The target is glycerate kinase: MSKGTNNLAAKHCVIWYDHHEETPLDVLEDFVAWTKREHLRSYIEIGKMLHVTRNEAQRMLDLAALPDDVTIKRMKELMYAKD

The starting binder is a nanobody, numbered sequentially along its chain: QVQLVESGGGVVQPGRSLRLSCAASGFTLSDYRMGWYRQAPGKQRELVAYIFSVTGRARYADSVKGRFTISRDNSKNTMYLQMNSLKPEDTAVYYCARKDFSGGLYDYWGQGTQVTVSS

None of these binders has been made or assayed, so all structures and binding effects are computed predictions.

The first mutant combines R59K in CDR2 with F101Y and L105G in CDR3, and it is a better predicted binder than the starting design. Y101 keeps the phenylalanine's contacts with target D30, M79 and Y80, and adds a hydrogen bond to D30. K59 preserves a salt bridge to target D26 but loses a hydrogen bond to the backbone of target E21, while binder position 105 only grazes the target before and after. The tyrosine hydroxyl is a plausible source of the gain, though the pose shifts and no change is isolated. All three carry forward.

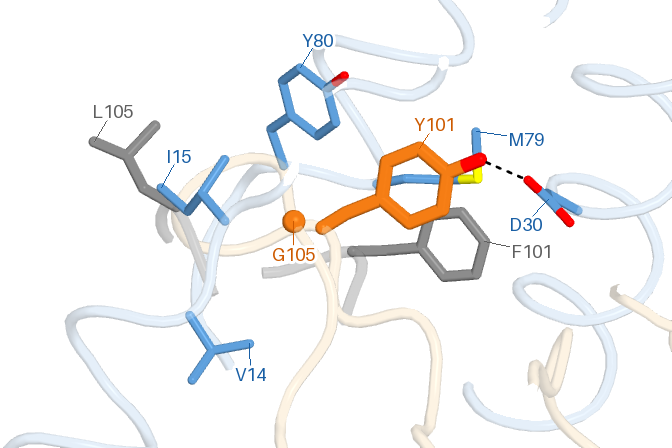
F101Y and L105G near target V14, I15, D30, M79 and Y80, with the old binder laid onto the new pose, old side chains gray, new ones orange and target residues blue. Here and below, any dashes link polar atoms that lie close in one sampled model; the discussion ignores those that don't recur across predictions.

With Y101I, the nanobody is predicted to bind worse. Isoleucine still lies against target D30 and M79, but the hydrogen bond to D30 and the contact with target Y80 disappear as the binder moves. Hydrophobicity alone seems a poor substitute for the reach and polar tip of tyrosine, which stays.

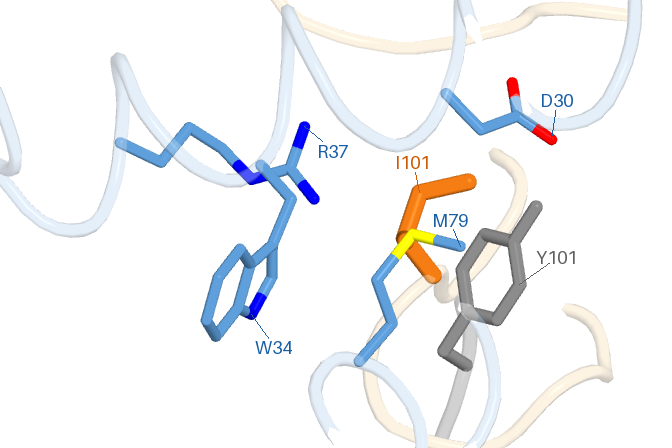
Y101I among target D30, W34, R37 and M79, with the old binder laid onto the new pose.

Pairing D31V in CDR1 with the reversion K59R diminishes predicted binding. Valine meets target R37 much as aspartate does, through packing and a backbone hydrogen bond, and R59 regains its bond to the backbone of target E21. The only contact lost is between binder V54 and target A33, which hardly explains the result. Neither change is kept.

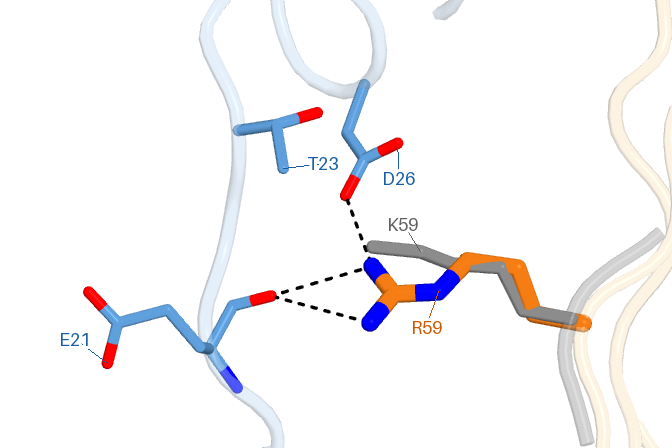
K59R beside target E21, T23 and D26.

Y50L, in CDR2, is predicted to boost binding. In the best design so far, the tyrosine only brushes target H20 and D26, whereas leucine settles against target W16 and H20. The pose adjusts: binder V54 leaves target A33 for L63 and forms a backbone hydrogen bond with E29, and binder R57 bonds to the backbone of target L25. The smaller side chain may let the whole loop seat more closely. This mutant becomes the best design so far.

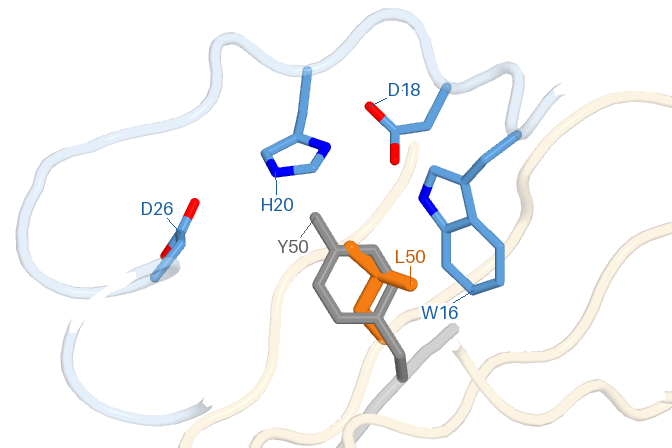
Y50L with target W16, D18, H20 and D26.

Together, D31G, G105P and D107L leave predicted binding about the same. G31 keeps the backbone hydrogen bond to target R37 without the aspartate's packing. In CDR3, P105 gains contact with target Y80, but position 107 comes away from target W16 and binder Y108 loses its hydrogen bond to target K11. Gains and losses may cancel, and the mutant is set aside.

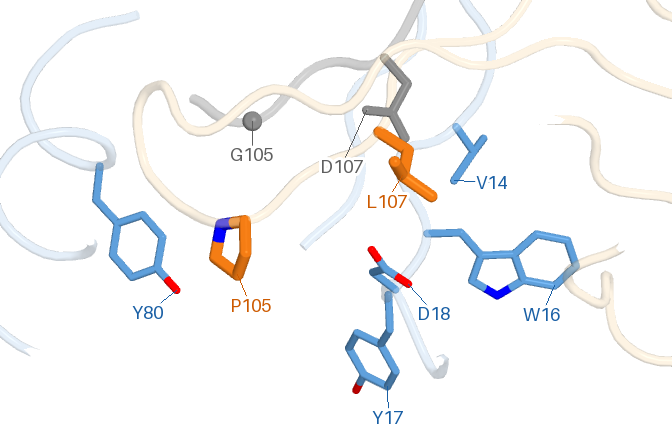
D107L and G105P near target V14, W16, Y17, D18 and Y80.

A mutant carrying Y106E and D107L is predicted to bind neither better nor worse. Binder position 106 moves from target K11 and H12 to I15, and L107 rests on target W16 as the aspartate does. In the altered pose, binder R33 gains a hydrogen bond to target H20, while binder V54 and R57 lose the contacts that came with Y50L. This looks like an even trade, and neither change carries forward.

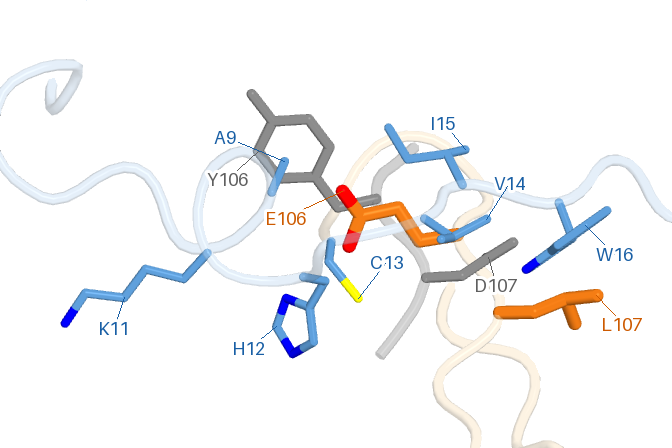
Y106E and D107L alongside target K11, H12, I15 and W16.

G105P alone makes no appreciable difference to predicted binding. Neither glycine nor proline holds a stable contact with the target here. The pose shifts and binder Y37, K99 and D107 all part from target W16, which suggests that those contacts contribute little. The best design so far is unchanged.

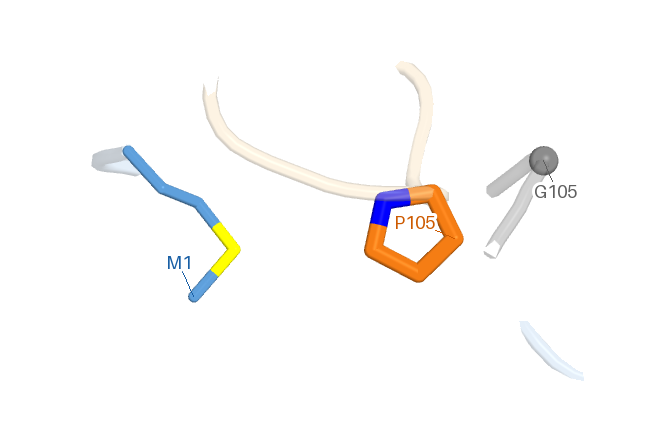
G105P, shown with target M1.

Combining D31G with G105P gives a better predicted binder, and both changes are kept. G31 retains the backbone hydrogen bond to target R37, and its neighbor Y32 gains a hydrogen bond to the same arginine. P105 still has no lasting partner, and CDR3 lets go of target K11. Since proline alone is neutral, the glycine appears to matter, perhaps by freeing CDR1 to orient Y32. Its benefit may depend on context, because the same pair brings no gain when D107L accompanies it.

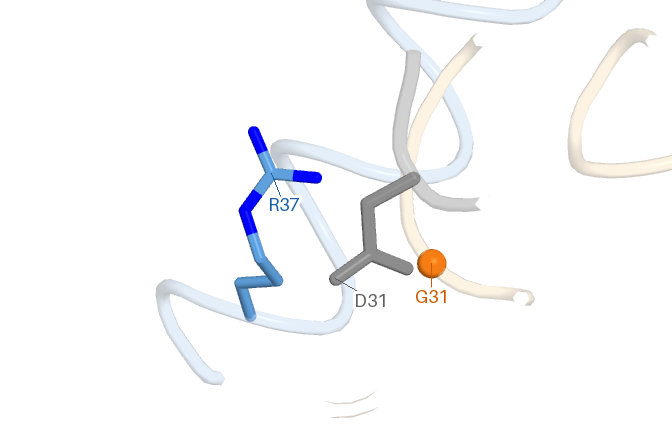
D31G next to target R37.

The mutant with Y32Q, G56R and R57D is predicted to bind far worse. It cannot be placed reliably on the target, so only the old contacts offer clues. Binder Y32 engages target R37, and binder R57 lies along target L25 while forming salt bridges with D26 and E29. An aspartate facing those carboxylates would probably be repelled, although the other changes may share the blame. All three are dropped.

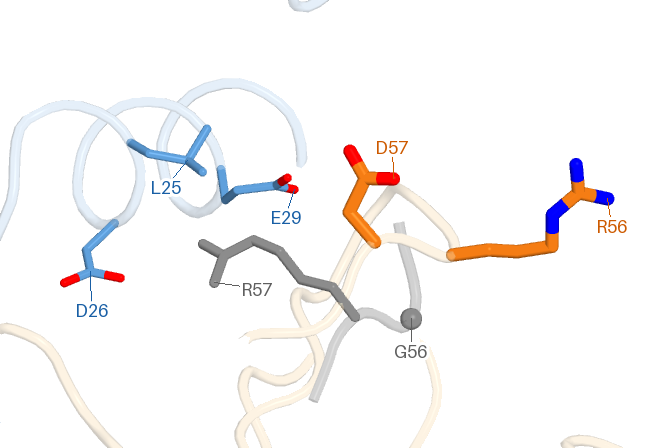
R57D and G56R with target L25, D26 and E29.

F52R and T55H in CDR2, together with P105Y, sharply diminish predicted binding, and no dependable model of the complex emerges. In the best design so far, F52 rests against target D26, and T55 hydrogen-bonds to target E29 through both backbone and side chain. A bulkier histidine may not reproduce the threonine's geometry, but its effect cannot be separated from the others. The mutant is discarded.

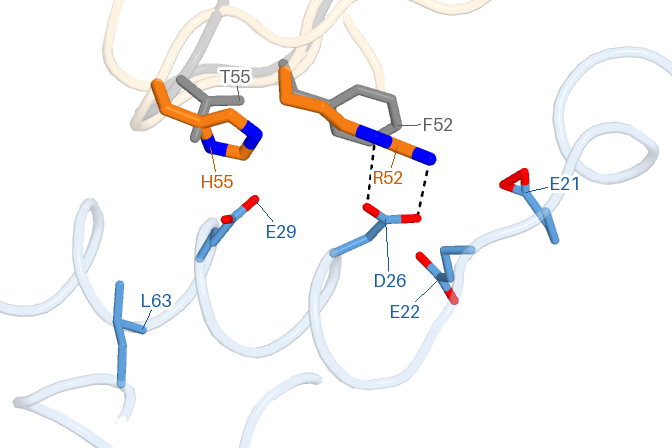
F52R and T55H with target E21, E22, D26, E29 and L63.

Introducing G31M, L50H and Y101F yields a poorer predicted binder. M31 adds packing against target K36 and R37, and binder position 50, by now only skimming target D18, does the same as histidine. F101 lacks the hydroxyl that bonds to target D30. As the pose shifts, binder Y32 also loses its hydrogen bond to target R37, and binder R33 its salt bridges to target D18 and E22. These polar losses seem to outweigh the added packing, and nothing is retained.

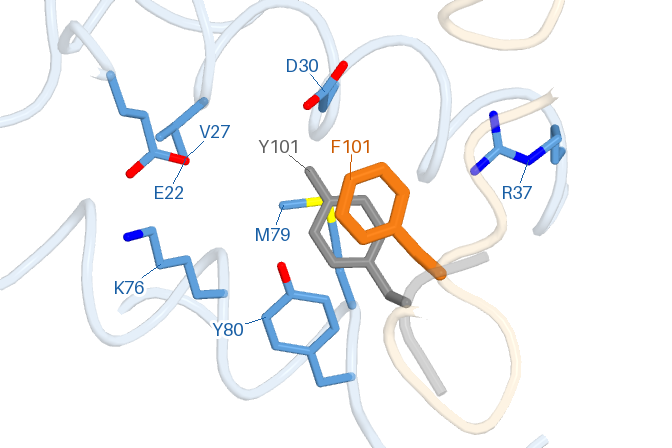
Y101F amid target D30, R37, K76, M79 and Y80.

Predicted binding is greatly diminished by V54H with Y106Q. Binder position 106 has no stable contact in either form, so suspicion falls on 54. Valine fits against target E29, V32 and L63 and makes a backbone hydrogen bond with E29, while histidine keeps only the V32 contact. The larger, more polar ring may dislodge the binder, whose Y32 again loses its bond to target R37 and whose R33 loses target D18 and E22. Both changes are left behind.

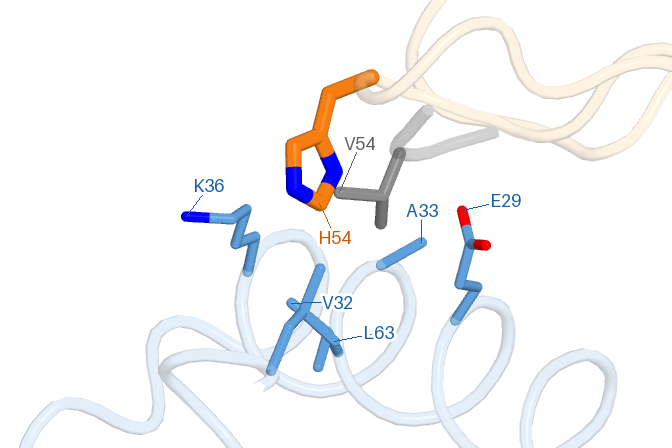
V54H facing target E29, V32, A33, K36 and L63.

The V54I mutant is predicted to bind about as well as the best design so far. Isoleucine preserves the valine's contacts, including the backbone hydrogen bond, and extends to target A33 and K36. The site appears to accept a slightly larger aliphatic group without rewarding it, so valine stays.

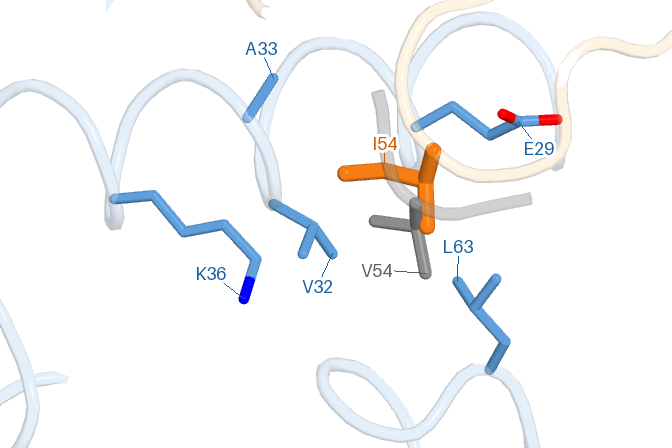
V54I facing target E29, V32, A33, K36 and L63.

On its own, F52R makes a far poorer predicted binder, with no trustworthy placement on the target. Arginine might seem a natural partner for target D26, but binder R57 and K59 already pair with that carboxylate. Another positive charge may crowd them while removing the flat ring that lies against D26. The change is rejected, and it could by itself account for the earlier result with T55H and P105Y.

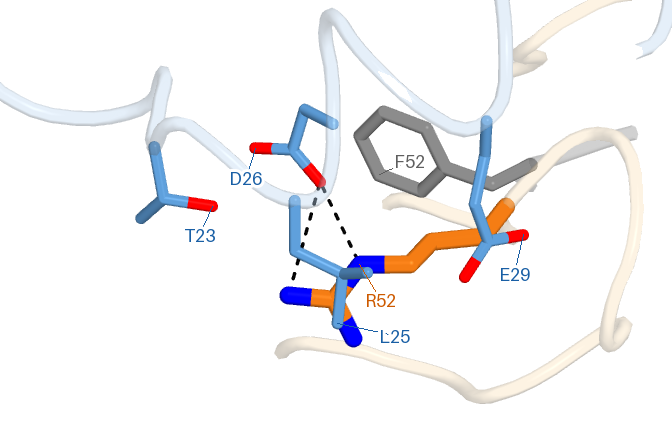
F52R with target T23, L25, D26 and E29.

With F52M and P105A, the binder is predicted to bind worse. Methionine still touches target D26, A105 has no more of a partner than proline, and binder S53 even gains a hydrogen bond to the backbone of target E29. The contacts do not explain the decline. A loss of rigidity at either position is one possibility, and both F52 and P105 remain.

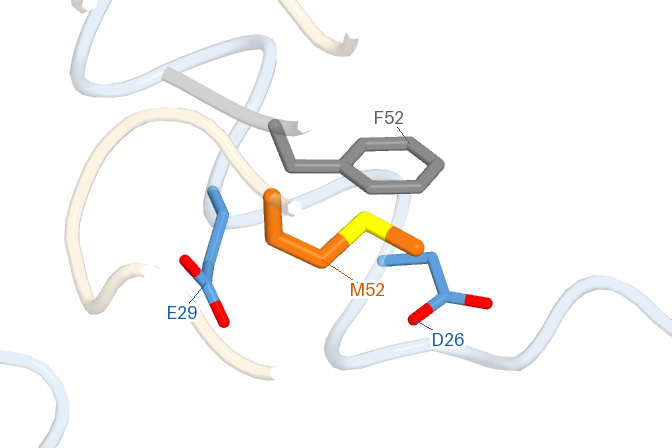
F52M beside target D26 and E29.

R57Q combined with Y101L is predicted to diminish binding severely. Glutamine can hydrogen-bond to target E29, but it gives up the salt bridges to D26 and E29 and the contact with L25. Leucine touches target D30 and R37, without the tyrosine's hydrogen bond or its reach to target K76 and M79. Binder Y32 and R33 lose interactions too. Disturbing CDR2 and CDR3 at once probably explains the size of the drop, and neither change is adopted.

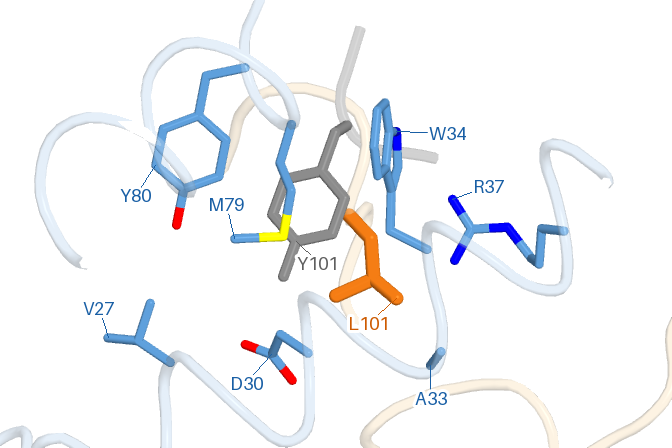
Y101L among target D30, W34, R37, M79 and Y80.

A mutant bearing Y32D, K59H and Y101S is a much poorer predicted binder and is also set aside. Its pose is too uncertain to interpret, but each change removes a well-connected side chain: Y32 engages target R37, K59 pairs with target D26 and now reaches the backbone of E21, and Y101 spans target D30, K76 and M79. Serine is presumably too short to put its hydroxyl where tyrosine does, and a mostly neutral histidine would replace lysine's charge poorly.

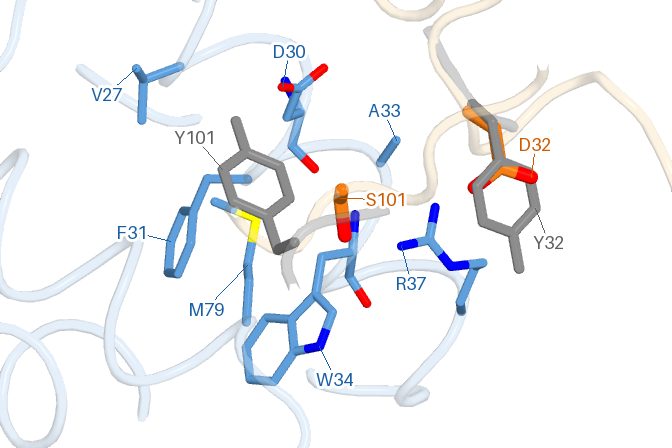
Y101S and Y32D near target D30, W34, R37 and M79, with the mutant laid onto the earlier design's pose.

D107N leaves predicted binding essentially unchanged. The aspartate has no consistent target contact, and the asparagine only grazes target W16 in a shifted pose. The charge at this CDR3 position seems to matter little, and the change is not taken up.

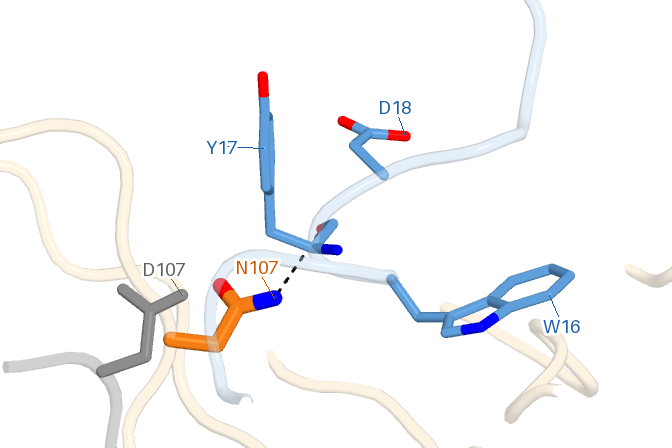
D107N near target W16, Y17 and D18, with the old binder laid onto the new pose.

The best design overall carries D31G, Y50L, R59K, F101Y and L105P, the last reached by way of glycine. It is a far better predicted binder than the starting nanobody, and its interface is modelled with confidence.

Its sequence is: QVQLVESGGGVVQPGRSLRLSCAASGFTLSGYRMGWYRQAPGKQRELVALIFSVTGRAKYADSVKGRFTISRDNSKNTMYLQMNSLKPEDTAVYYCARKDYSGGPYDYWGQGTQVTVSS

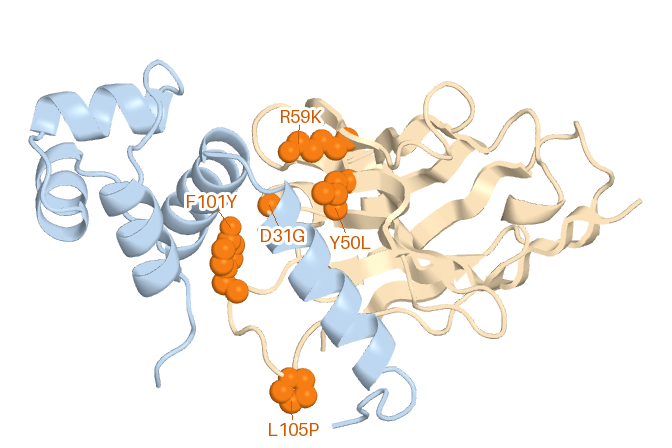
The final complex, with the target pale blue, the binder pale orange and side chains that differ from the start as orange spheres.

The predictions favor a binder that meets the target's acidic, largely helical stretch from D18 to D30 with well-placed positive charges and hydrogen-bond donors. Binder R33 pairs with target D18, E22 and D30, binder R57 with target D26 and E29, and binder K59 with target D26, while the binder's T55 hydroxyl bonds to target E29. At binder position 101, tyrosine is preferred, apparently because it both bonds to target D30 and reaches K76 and M79.

Around these polar anchors, the models favor phenylalanine at binder position 52, valine or isoleucine at 54 against target V32 and L63, and leucine over tyrosine at 50. In CDR1 they favor G31 and Y32 facing target R37, with the glycine's benefit seen alongside P105. Binder positions 105 to 107 contribute little direct contact and appear more tolerant.

The clearest things to avoid are arginine at binder position 52, despite the acidic surface nearby, and isoleucine in place of Y101. Mutants with several changes also argue against histidine at 54, removing or reversing the charge at 57, and other replacements of Y101. Positive charge is predicted to suit this target only where it leaves the aromatic and aliphatic packing intact.